Engineer: The target is an HTH marR-type domain-containing protein from Aestuariivirga: MKYTRLRQAIAEAERKHGLHELDHVMRELLHDIAQACMNNERLRVTHLAKESTHGTFPTLNARLKKLVEGGWIERKDDEQDKRSVILEVTPKTIDAFTMISTALETQ

The starting binder is a 69-residue minibinder: SDAIEAKIEALQPLLRRKVGATREVVRSSSSSSSSSSSDSSDTDRALREFFLLSISVSRLVDKVDLAQQ

Structure prediction before any mutation:
Amino acid sequence: MKYTRLRQAIAEAERKHGLHELDHVMRELLHDIAQACMNNERLRVTHLAKESTHGTFPTLNARLKKLVEGGWIERKDDEQDKRSVILEVTPKTIDAFTMISTALETQ
Amino acid sequence: SDAIEAKIEALQPLLRRKVGATREVVRSSSSSSSSSSSDSSDTDRALREFFLLSISVSRLVDKVDLAQQ
Repeated sequence: MKYTRLRQAIAEAERKHGLHELDHVMRELLHDIAQACMNNERLRVTHLAKESTHGTFPTLNARLKKLVEGGWIERKDDEQDKRSVILEVTPKTIDAFTMISTALETQ
Repeated sequence: SDAIEAKIEALQPLLRRKVGATREVVRSSSSSSSSSSSDSSDTDRALREFFLLSISVSRLVDKVDLAQQ
């Protein structure tokens, strides 16, 4: 199978689910959040800020806000630690990445 | 790549049944179902692995896209 054909099928899935709206910086942030959520980690905003891979703290917060506004993630208060905000992915995010894998499988 | 396709093919029907409950998977998760019962735990593990694989595919595609720019 040629990569060009595979990439086109994946792009169609991305467009259908809205992933094309995110630039590579935003997609990398979403990848990290989604991966942490699936590993059953309580991912805190402050933890992401310490990683430094996503820029300064104000820049990170602006990006998280955009992901929330786009319906990709939610911010939740940590019932066990009121100083913490926990990040969770939405069904939209799960559906979008699942469909990328499905597009790969059907080619 | 063949191993990835085979794994996704085997997991696809299970994942579709679980995708609509994403918030439950992330929030309530394997800890409530992973205590000592193994049957539900195996299904949840398979779905988690499929999703993690999907993330890995997306990261790889992004890296190829960037390299072509």

Where do they meet?

Analyst: The binder's second helix lies across a largely helical site, covering target A34, M38, I94 and F97 and reaching the charged R7, R27, E28 and D32. Every structure and binding outcome here is computed, and none is measured.

Engineer: Binder F51 rests against target A34, M38, I94 and F97. Is the F51I mutant predicted to bind less well than the start?

Analyst: No, comparable binding is predicted. Isoleucine loses A34 and F97 but keeps M38 and I94, while binder L52 picks up target N39. The remaining nonpolar contact apparently suffices. The starting design stays the current lead.

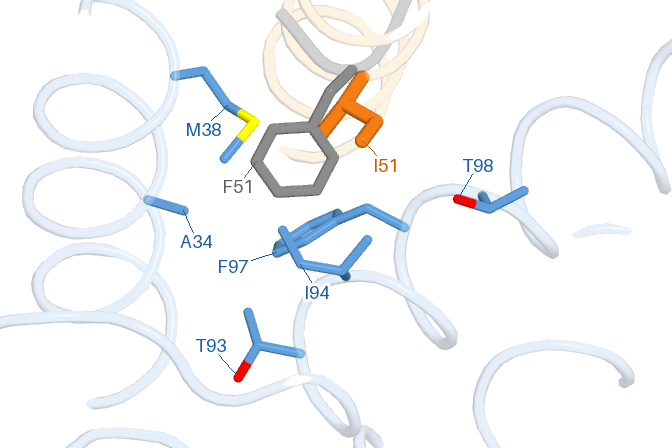
F51I among target A34, M38, I94 and F97, with the old side chain gray, the new one orange and target residues blue. Each close-up shows one of several predicted models, with close polar atoms joined by dashes; the text counts only contacts that most of the models share.

Engineer: Binder V25, in the first helix, has no steady target contact. Does V25A give better predicted affinity?

Analyst: Yes, and this mutant becomes the current lead. Alanine makes no steady contact either, so the interface doesn't explain the gain. Its greater helix propensity may help.

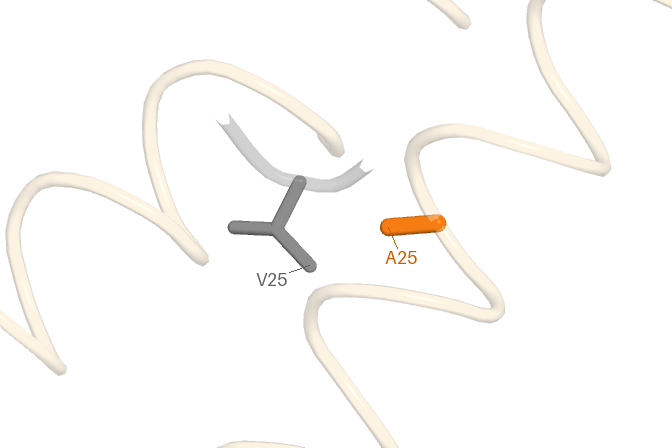
V25A, with the old binder overlaid on the new pose and no target residue close enough to draw.

Engineer: Binder E5 touches target Y3, V61 touches target R7, and D65 forms a salt bridge with R7. Do E5P, V61A and D65E together weaken predicted binding?

Analyst: Yes, greatly. P5 still meets Y3, but A61 shifts to target I10 and E65 to target H24. Losing the salt bridge could hurt, as could proline in a helix, though their effects can't be separated.

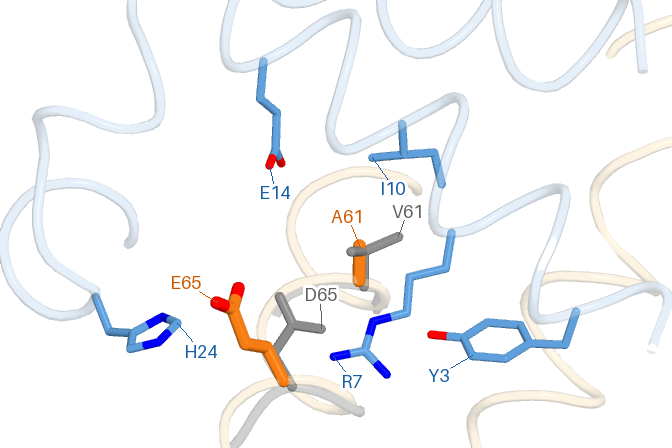
V61A and D65E with target Y3, R7, I10, E14 and H24.

Engineer: Suppose only E5D were present, shortening the side chain against target Y3. Would the binder be predicted to become poorer?

Analyst: Yes, much poorer. D5 only grazes Y3, binder E9 loses its contacts with Y3, and binder I8 leaves target L104. The charge is unchanged, so shorter reach or aspartate's lower helix propensity probably unsettles the first helix.

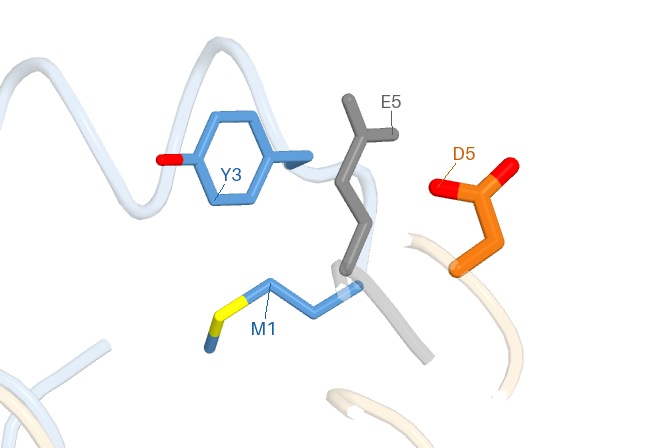
E5D beside target M1 and Y3.

Engineer: Binder S58 and R59 hydrogen-bond to target H31, and R59 also engages target D32 and Q35. Binder D62 pairs with target R27, close to the like-charged E14. True or false: S58A, R59G and D62S together weaken predicted binding.

Analyst: True, severely. The binder can't be placed reliably, so there are no new contacts to read. Stripping out this polar network is a plausible cause, but no single mutation can be blamed.

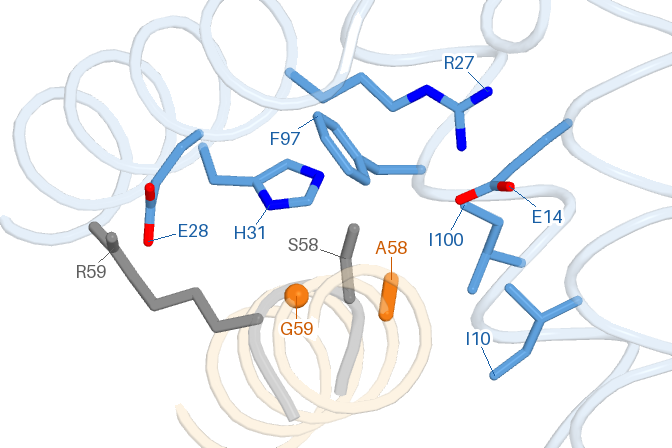
S58A and R59G with target R27, E28, H31 and F97.

Engineer: In the current lead, binder F51 contacts target A34, M38, T93, I94 and F97. If F51L were made, would you expect a stronger or weaker binder?

Analyst: Neither; it is predicted to be comparable, and the lead stays. Like isoleucine, leucine keeps just M38 and I94, suggesting that the aromatic ring is dispensable.

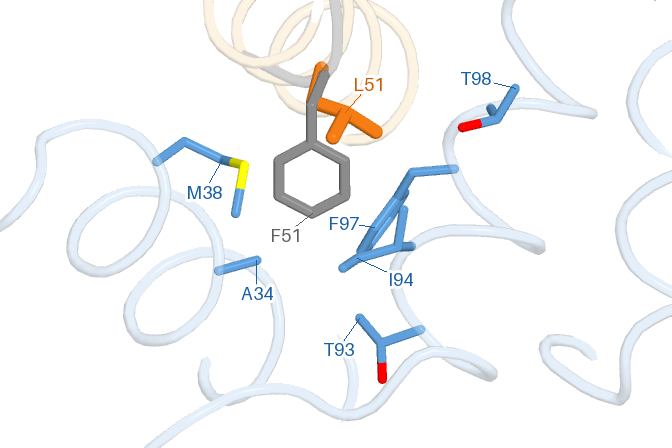
F51L among target A34, M38, I94 and F97.

Engineer: Binder Q12 hydrogen-bonds to target K2 and the backbone of L104 and Q107. Binder R59 bridges to target D32, and V61 touches target R7. Is weaker binding predicted with Q12Y, R59K and V61G?

Analyst: Yes, far weaker binding is predicted. Y12 lies against target L6 and L104 without those hydrogen bonds. K59 keeps target H31 and Q35 but loses the salt bridge, and G61 has no steady contact. These losses may add up, and glycine also tends to loosen helices.

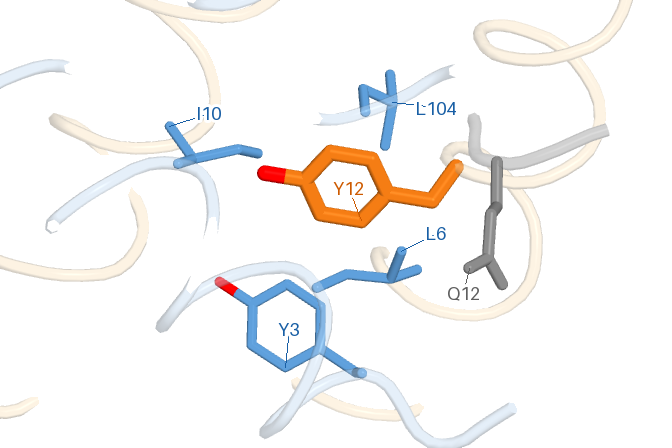
Q12Y near target Y3, L6, I10 and L104, with the old binder overlaid on the new pose.

Engineer: Binder L15 touches target S101, L104 and E105, F50 touches target T98 and S101, and D65 pairs with target R7. Do L15I, F50Y and D65H improve predicted affinity?

Analyst: No, it is poorer. I15 and Y50 keep their partners, and Y50 adds a hydrogen bond to target T102. H65 gives up R7 and only brushes target E14. The lost charge pair is a reasonable suspect, though it isn't isolated.

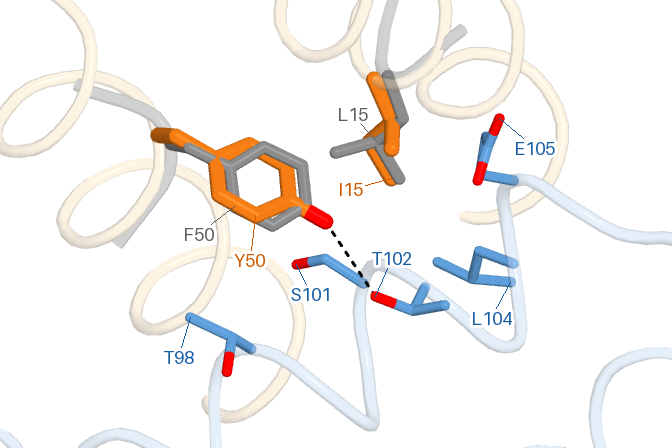
L15I and F50Y with target T98, S101, T102, L104 and E105.

Engineer: Binder I8 sits against target Y3 and L104. Does I8L weaken predicted binding?

Analyst: Yes, it does. Leucine keeps Y3 but loses L104, and binder Q12 loses its hydrogen bond to target K2. The two side chains are the same size, so branching probably matters to the fit.

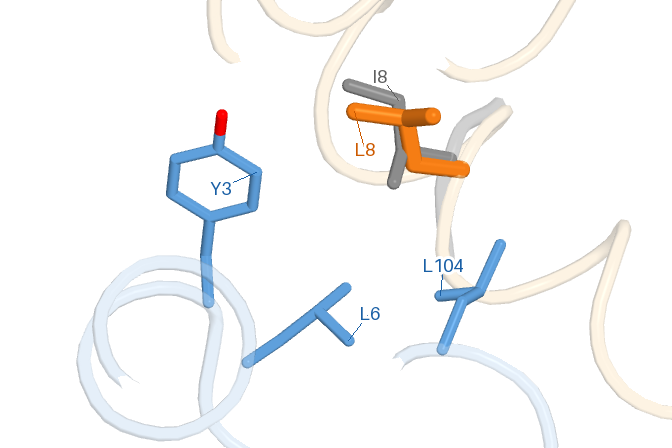
I8L with target Y3, L6 and L104.

Engineer: Binder L14 has no steady target contact. Suppose L14E were present. Would you expect a poorer binder?

Analyst: No, it is predicted to be about as good, and the lead is unchanged. The glutamate also stays off the target, which likely explains the tolerance. Binder D62 now lies near the like-charged target E28, with no evident cost.

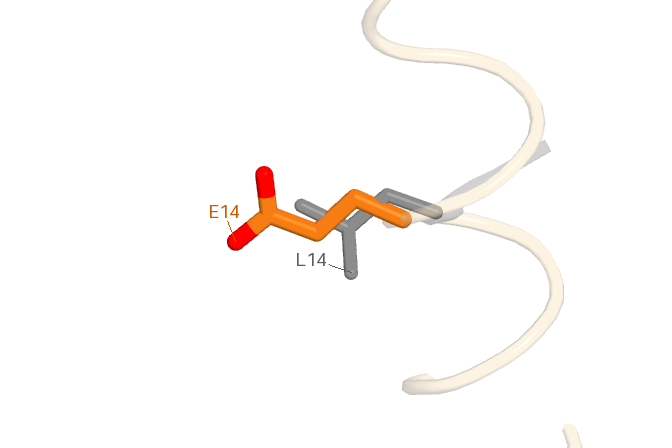
L14E, with no target residue close enough to draw.

Engineer: Binder I8 touches target Y3 and L104, L15 touches target S101, L104 and E105, and S58 meets target H31 and F97. True or false: I8T, L15F and S58D together weaken predicted binding.

Analyst: True, by a wide margin, and no trustworthy pose emerges. A charge beside F97 could be costly, as could reshaping the side chains against L104, but the cause is unresolved.

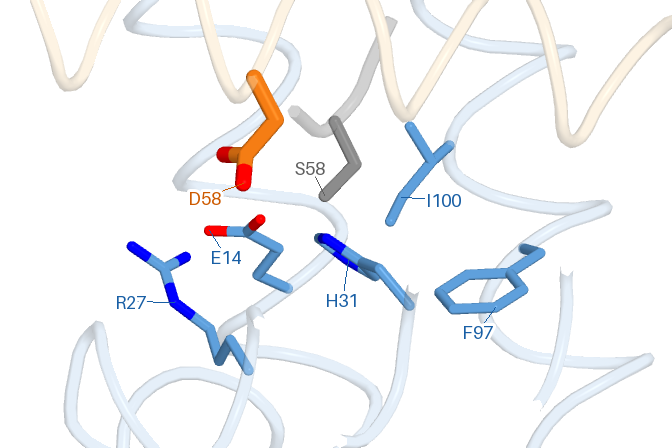
S58D with target E14, R27, H31, F97 and I100.

Engineer: Binder Q12 hydrogen-bonds to target K2, L104 and Q107, and S54 to target S101 and the F97 backbone. Binder V57 touches L104. With Q12L, S54V and V57I, would you expect a stronger or weaker binder?

Analyst: Stronger, by prediction, so this mutant becomes the current lead. L12 and I57 lie against L104, and V54 nestles among target F97, I100 and S101. Binder R23 gains a salt bridge to target E105, while binder I8 leaves L104. Nonpolar contact seems to outweigh the lost hydrogen bonds on this hydrophobic patch, although the credit belongs to the set.

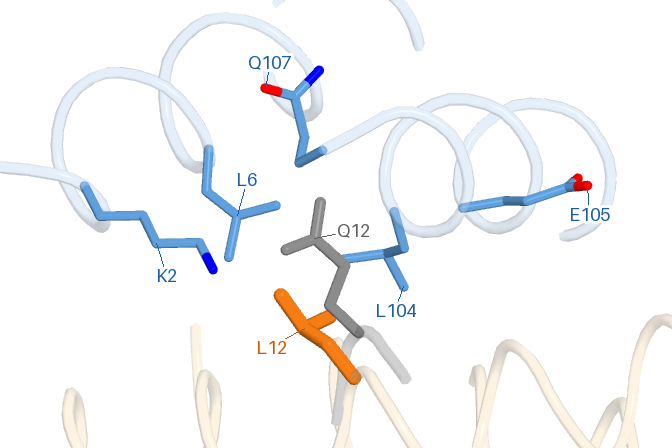
Q12L with target K2, L6, L104, E105 and Q107.

Engineer: Binder E5 still touches target Y3. In this new background, is the E5D mutant predicted to bind less well?

Analyst: Yes, much weaker binding is again predicted. D5 has no steady contact, and binder L12 and L15 both lose target L104. A change at position 5 seems to disturb the seating of the first helix well beyond that residue.

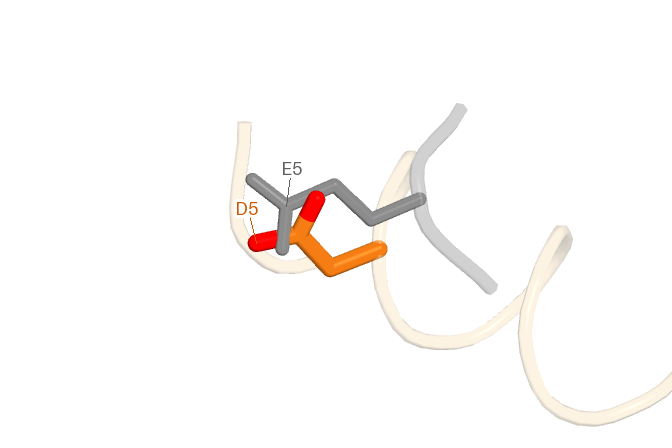
E5D, with the old binder overlaid on the new pose and no target residue close enough to draw.

Engineer: Binder E5, F50 and V61 touch target Y3, S101 and R7, respectively. Do E5L, F50Y and V61Q give better predicted affinity?

Analyst: No, far poorer. L5 keeps Y3, Y50 hydrogen-bonds to target S101 and E105, and Q61 trades R7 for target I10 and a hydrogen bond to Y3. Meanwhile, binder I8 loses Y3 and L12 loses target L104. The new bonds may come at the expense of first-helix packing, with no one mutation clearly responsible.

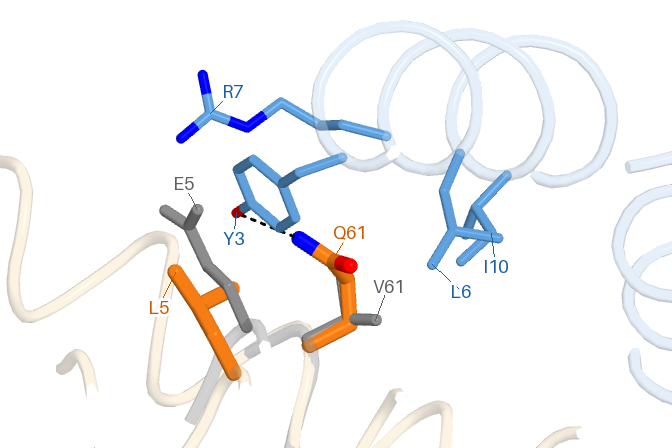
V61Q and E5L with target Y3, L6, R7 and I10.

Engineer: Binder L52 lies against target Q35, M38 and N39. Does L52D weaken predicted binding?

Analyst: No, predicted binding looks unaffected, and the mutation isn't carried forward. D52 and binder S56 now hydrogen-bond to Q35, plausibly offsetting the lost packing in this fairly polar spot.

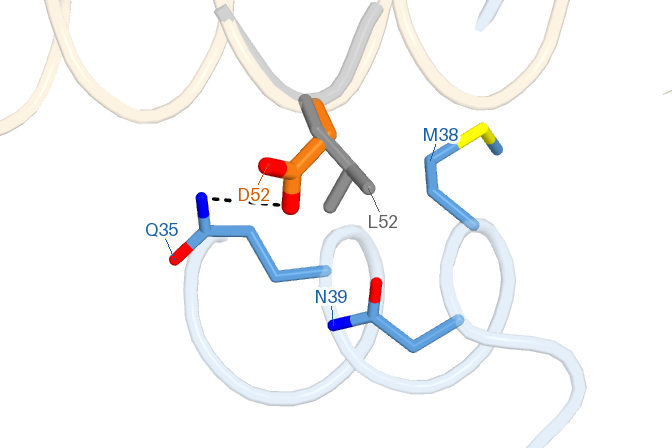
L52D with target Q35, M38 and N39.

Engineer: Binder L15 touches target L104. Suppose L15R were present. Would the predicted binding be poorer?

Analyst: Yes, much poorer. Arginine finds no steady contact, even with the acidic target E105 nearby. Binder V19 and R23 lose E105, and binder R16 loses its hydrogen bond to target Q107. A long, charged side chain probably can't replace leucine's nonpolar fit.

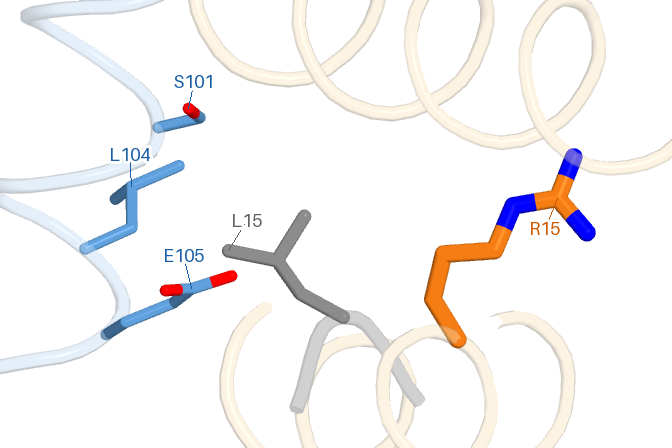
L15R with target S101, L104 and E105.

Engineer: Which design comes out best overall?

Analyst: The one carrying V25A, Q12L, S54V and V57I. It is predicted to bind far better than the start, with a confidently modelled interface: SDAIEAKIEALLPLLRRKVGATREAVRSSSSSSSSSSSDSSDTDRALREFFLLVISISRLVDKVDLAQQ

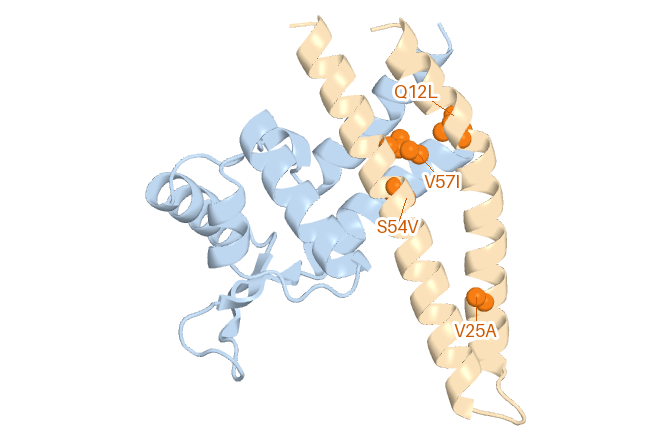
The final complex, with the target pale blue, the binder pale orange and side chains that differ from the start as orange spheres.

Engineer: What does this target want from a binder?

Analyst: The predictions favor nonpolar cover for target F97, I100 and L104, supplied by binder L12, L15, V54, I55 and I57. At target Y3, they favor glutamate over aspartate at binder position 5 and isoleucine over leucine at 8. Away from the interface, alanine is preferred to valine at 25.

They also favor keeping binder S58 and R59 at target H31, the salt bridges from R59 to target E28 and D32 and from D62 to target R27, and binder V61 and D65 at target R7. That evidence is less direct, because these positions change only in combinations.

There is latitude at binder 51, which accepts phenylalanine, isoleucine or leucine against target M38 and I94, and at 14 and 52, which each tolerate an acid. The predictions argue against aspartate at 5, arginine at 15, and combinations that dismantle the polar contacts around target H31 or R7.